Biochemist: A cysteine lies among the charged residues of this site, on a chemoreceptor zinc-binding domain-containing protein from Pseudomonadota.

The target is: MEVDTVALFDFFRNLSFFRGRNTDGIVADDLDFEKWAKAHSDWRGRLIAYISGTGSETLNEQVVCRDDRCALGQWIYDHGGRYYGDLPVFQQLKGHHADFHVSAGIVVTLFKKAGPKAAKKALHEEFDLNSMRVIRGLDALEKQVKG

The starting minibinder, our first parent, is: QRSPVTIELLGAIYSIYLSAIRNADEKERELDNAADGDDRREKRRQRDNALHGVRRSGEYLMSYVAEYLAEQAAA

Structural biologist: That is the target's C65, and the binder lays two helices across the site. Every structure and binding outcome here is computed, with nothing measured.

Biochemist: What does S3Q+S19Y do to the binder?

Structural biologist: Computed binding goes down sharply. In the opening loop, Q3 loses serine's hydrogen bond to the target's E125, and R2 loses its salt bridge to E126. On the first helix, Y19 reaches the target's E61 and Q62, apparently without compensating.

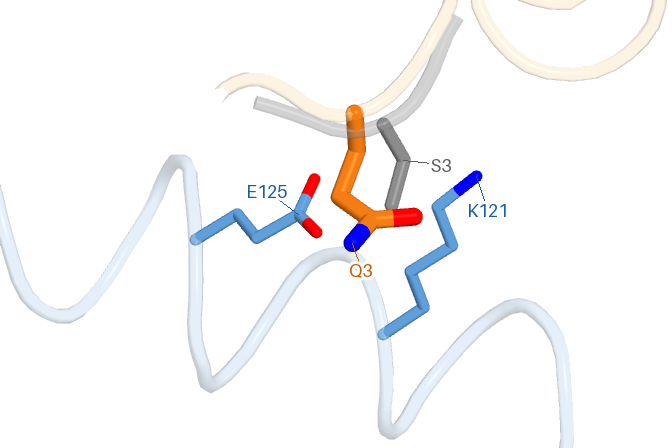
S3Q beside the target's K121 and E125, with the old side chain gray, the new orange and target residues blue. The close-ups each come from a single predicted structure, whose polar contacts are dashed; the discussion ignores those that don't recur across predictions.

Biochemist: And T6L+R56P+Y60F?

Structural biologist: It is predicted to bind far more weakly, with no reliable placement. On the second helix, R56 pairs with the target's D99 and Y60 hydrogen-bonds to its N130. Neither replacement can keep those bonds, and proline may distort the helix.

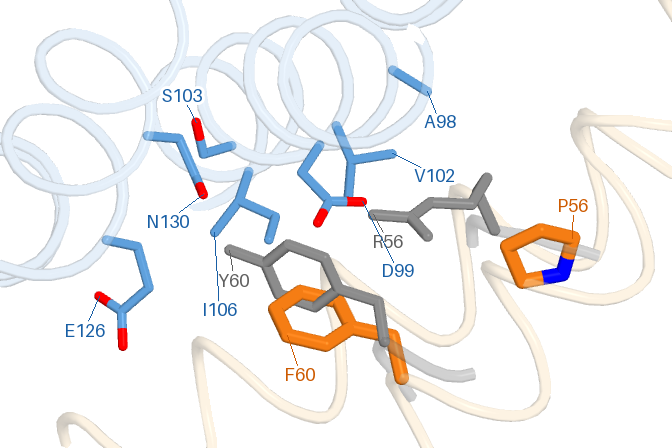
Y60F and R56P overlaid on the parent's pose, near the target's A98, D99 and N130.

Biochemist: What about S3N+R56Q+S57G?

Structural biologist: It comes out far behind in the prediction and finds no dependable pose. Glutamine removes the charge facing the target's D99, and glycine may loosen the second helix, but neither effect is isolated.

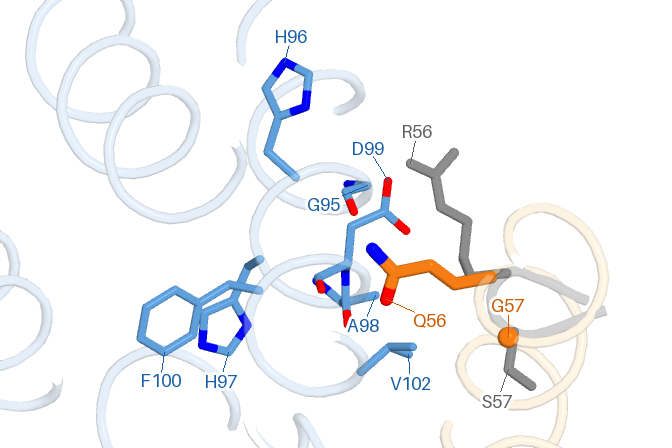
R56Q and S57G overlaid on the parent's pose, near the target's G95, D99 and V102.

Biochemist: How does S19I+Y60W fare?

Structural biologist: It is predicted to boost binding and becomes the parent. Serine only grazed the target, whereas I19 rests against its E61, Q62 and C65. W60 trades the hydrogen bond to N130 for one to D99, keeps V102 and I106, and adds S103 and E126. Broader coverage by either side chain could explain the gain.

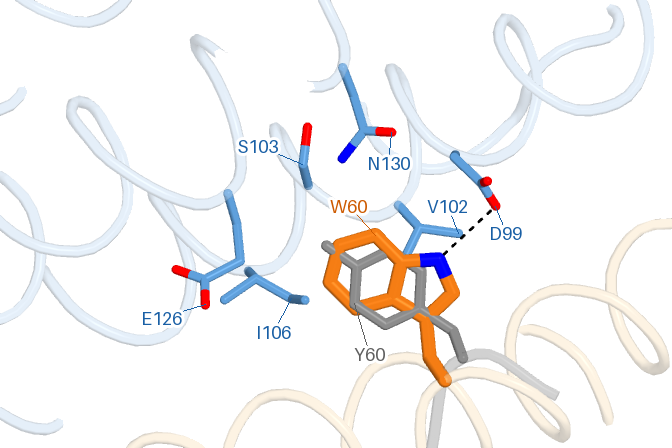
Y60W among the target's D99, V102, S103, I106, E126 and N130.

Biochemist: From there, I19Y+N49M?

Structural biologist: Computed binding goes down. Y19 gains a hydrogen bond to the target's E61 but leaves C65, while the binder's I16 loses V102. On the second helix, M49 adds the target's D68 to Y77. Tyrosine may fit position 19 less well than isoleucine.

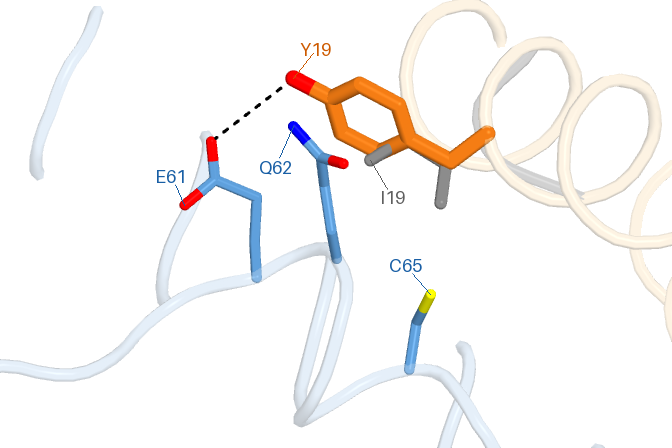
I19Y beside the target's E61, Q62 and C65.

Biochemist: What happens with R2Q+A12S+R45K?

Structural biologist: Predicted binding drops steeply, leaving the pose uncertain. The parent's R2 and R45 hardly reach the target, but A12, on the first helix, nestles against its T109 and L110. A hydroxyl may be unwelcome in that largely nonpolar spot.

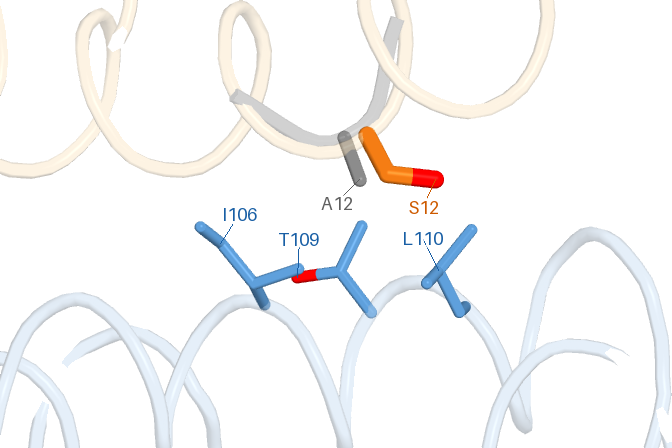
A12S overlaid on the parent's pose, near the target's I106, T109 and L110.

Biochemist: And A12Y+H52Y?

Structural biologist: This design falls far behind in the prediction, without a trustworthy pose. Tyrosine probably crowds alanine's space. The second helix also loses H52, which hydrogen-bonds to the target's Y77 and touches K94.

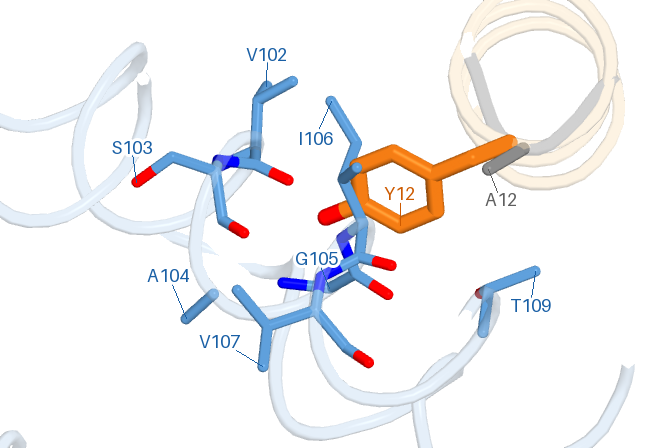
A12Y overlaid on the parent's pose, near the target's G105, I106 and T109.

Biochemist: What of L9A+I16M+H52Y?

Structural biologist: The trio is predicted to diminish binding greatly. L9 had little contact to lose. M16, on the first helix, gains the target's E61 but gives up I106. Y52 touches Y77 without the hydrogen bond, and the binder's Y64 leaves E126. The damage may be shared.

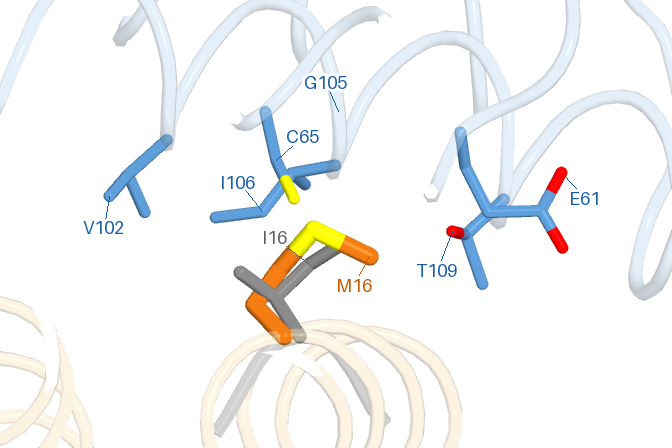
I16M among the target's E61, C65, V102, G105 and I106.

Biochemist: How about E8D+R56V?

Structural biologist: Computed binding is about level, so the parent stays. D8 still touches the target's A114. V56 keeps A98 but loses the D99 salt bridge and the hydrogen bond to G95's backbone. Those bonds look dispensable here, so their loss need not explain the earlier setbacks.

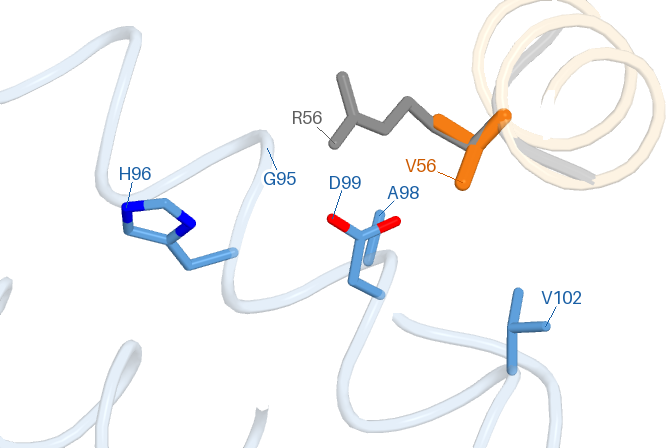
R56V beside the target's G95, A98 and D99.

Biochemist: And W60M+Y64F?

Structural biologist: The prediction hardly moves, and the parent is kept. M60 retains only the target's D99 and V102, and F64 lies against E126, both without hydrogen bonds. The binder's R45 gains a bond to Y77's backbone as H52 loses its own to that residue. The contacts don't clearly explain this tolerance.

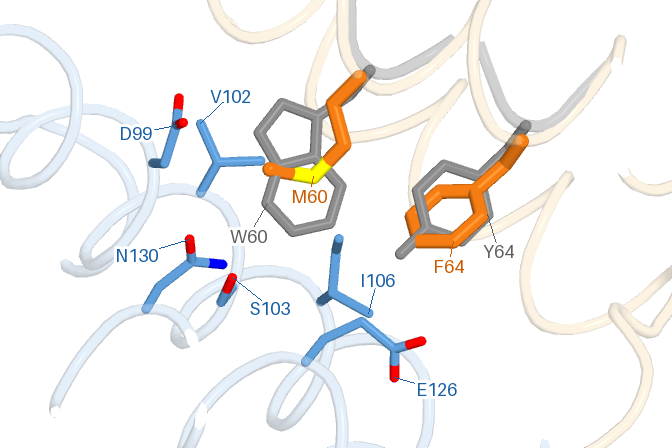
W60M and Y64F near the target's D99, V102, I106 and E126.

Biochemist: What does R2M+Y64E give?

Structural biologist: It is predicted to bind more weakly. Position 2 remains peripheral, but E64 puts a negative charge beside the target's E126, and W60 loses its bond to D99. Since phenylalanine was tolerated at 64, repulsion or lost ring packing seems likelier than the missing hydroxyl.

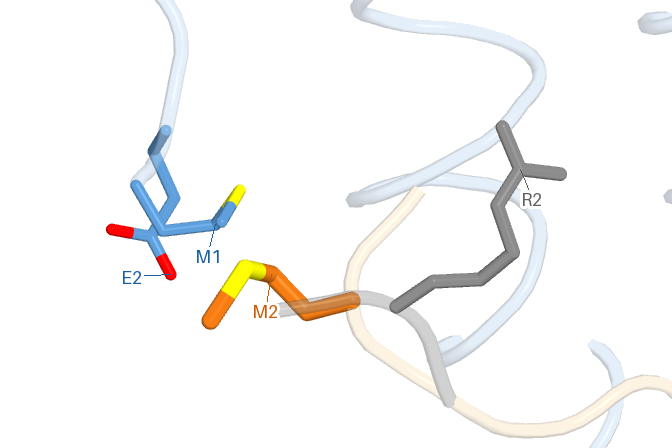
R2M near the target's M1 and E2.

Biochemist: And L9Q+I19N+R56M?

Structural biologist: Computed binding goes down heavily, and no convincing pose emerges. Two nonpolar residues on the first helix turn polar, including I19, which covered the target's C65. That may matter more than the lost arginine, given the result with valine.

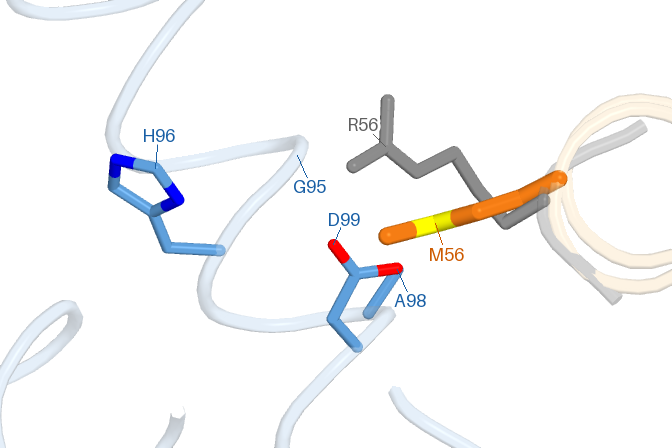
R56M overlaid on the parent's pose, near the target's G95, A98 and D99.

Biochemist: What about R2Q+E8P+I13A?

Structural biologist: It comes out behind in the prediction. A13 only brushes the target's I106, where isoleucine sat firmly, and W60 loses I106 and S103. P8 still meets A114 but may disturb the first helix.

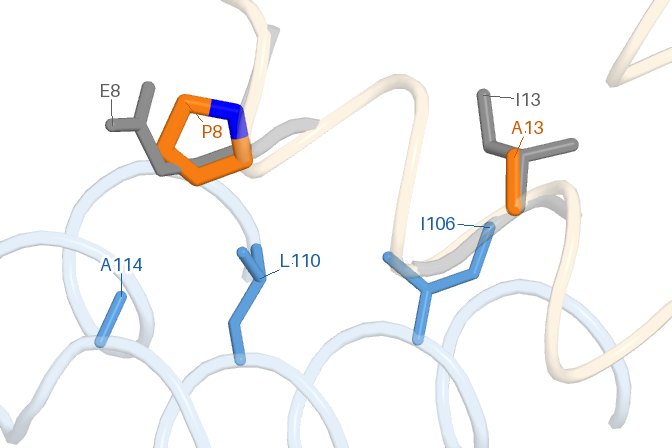
E8P and I13A near the target's I106, L110 and A114.

Biochemist: How does I16T+S57D do?

Structural biologist: A much weaker interaction is predicted, with no settled pose. I16 spans the target's C65, V102, G105 and I106. Smaller, polar threonine probably covers them poorly, while D57 brings a charge near the nonpolar V102.

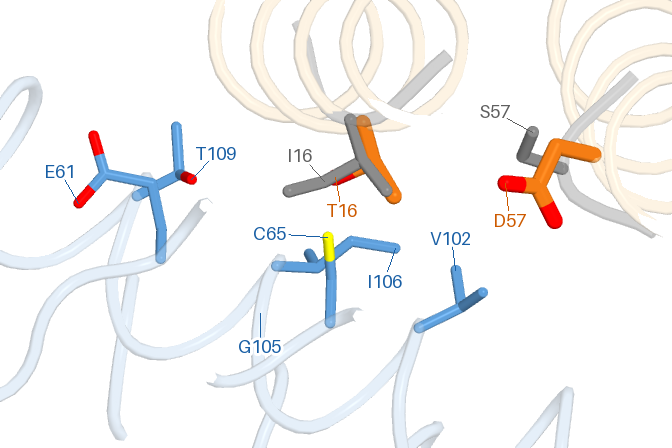
I16T and S57D overlaid on the parent's pose, near the target's C65, V102 and I106.

Biochemist: And N23L+N49R+G53L?

Structural biologist: Computed binding goes up, making this the parent. On the first helix, L23 leans on the target's R66, which asparagine only skimmed. R49 keeps Y77 and forms a salt bridge with D68. L53 reaches C65, where glycine had no steady contact, and may also stiffen the second helix. Together these seem to outweigh losses at the binder's I16, I19 and H52.

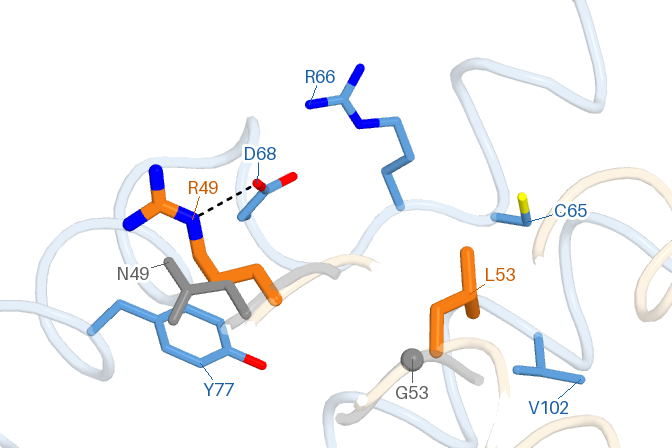
N49R and G53L near the target's C65, R66, D68 and Y77.

Biochemist: What about A12V+L23F+R49Y?

Structural biologist: It is predicted to diminish binding severely, and its placement is unreliable. Tyrosine cannot keep the salt bridge to the target's D68, F23 adds bulk by R66, and valine may be too large against T109 and L110.

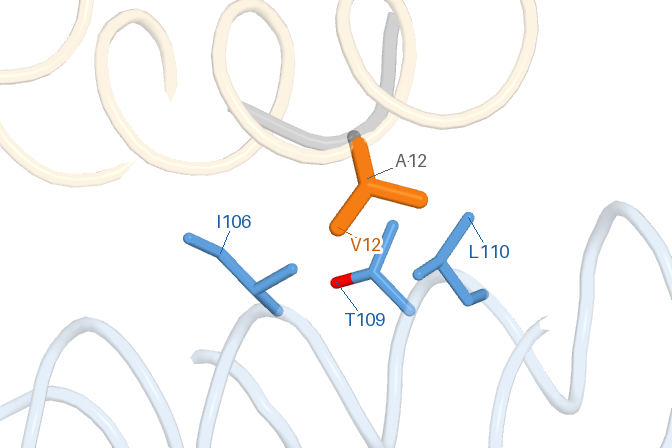
A12V overlaid on the parent's pose, near the target's I106, T109 and L110.

Biochemist: Which design is best overall?

Structural biologist: The one carrying S19I+N23L+N49R+G53L+Y60W, which is predicted to bind more tightly than the start, with a confidently modelled interface.

Its sequence is: QRSPVTIELLGAIYSIYLIAIRLADEKERELDNAADGDDRREKRRQRDRALHLVRRSGEWLMSYVAEYLAEQAAA

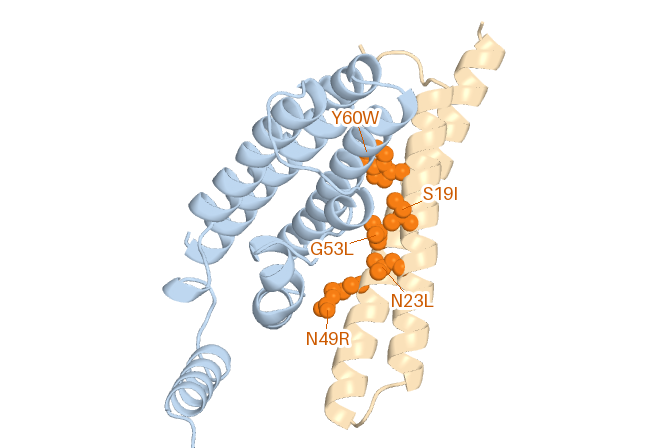
The final complex, with the target pale blue, the binder pale orange and side chains differing from the start as orange spheres.

Biochemist: So what does this target want from a binder?

Structural biologist: The predictions favor nonpolar cover from the target's C65 across to L110: alanine at binder position 12, isoleucines at 13 and 16, and leucine at 53. At the charged edge, they favor I19 against the target's E61 and Q62, L23 against R66, and R49 paired with D68. H52 is worth keeping beside the target's K94. Position 60 suits a large hydrophobic residue, tryptophan or methionine, and 64 an aromatic ring, while 56 can manage without arginine.

They disfavor anything larger than alanine at 12, polar residues at 16, tyrosine at 19 or 52, an acid facing the target's E126, and proline in the helices. Every replacement came with others, so each of these preferences remains an inference.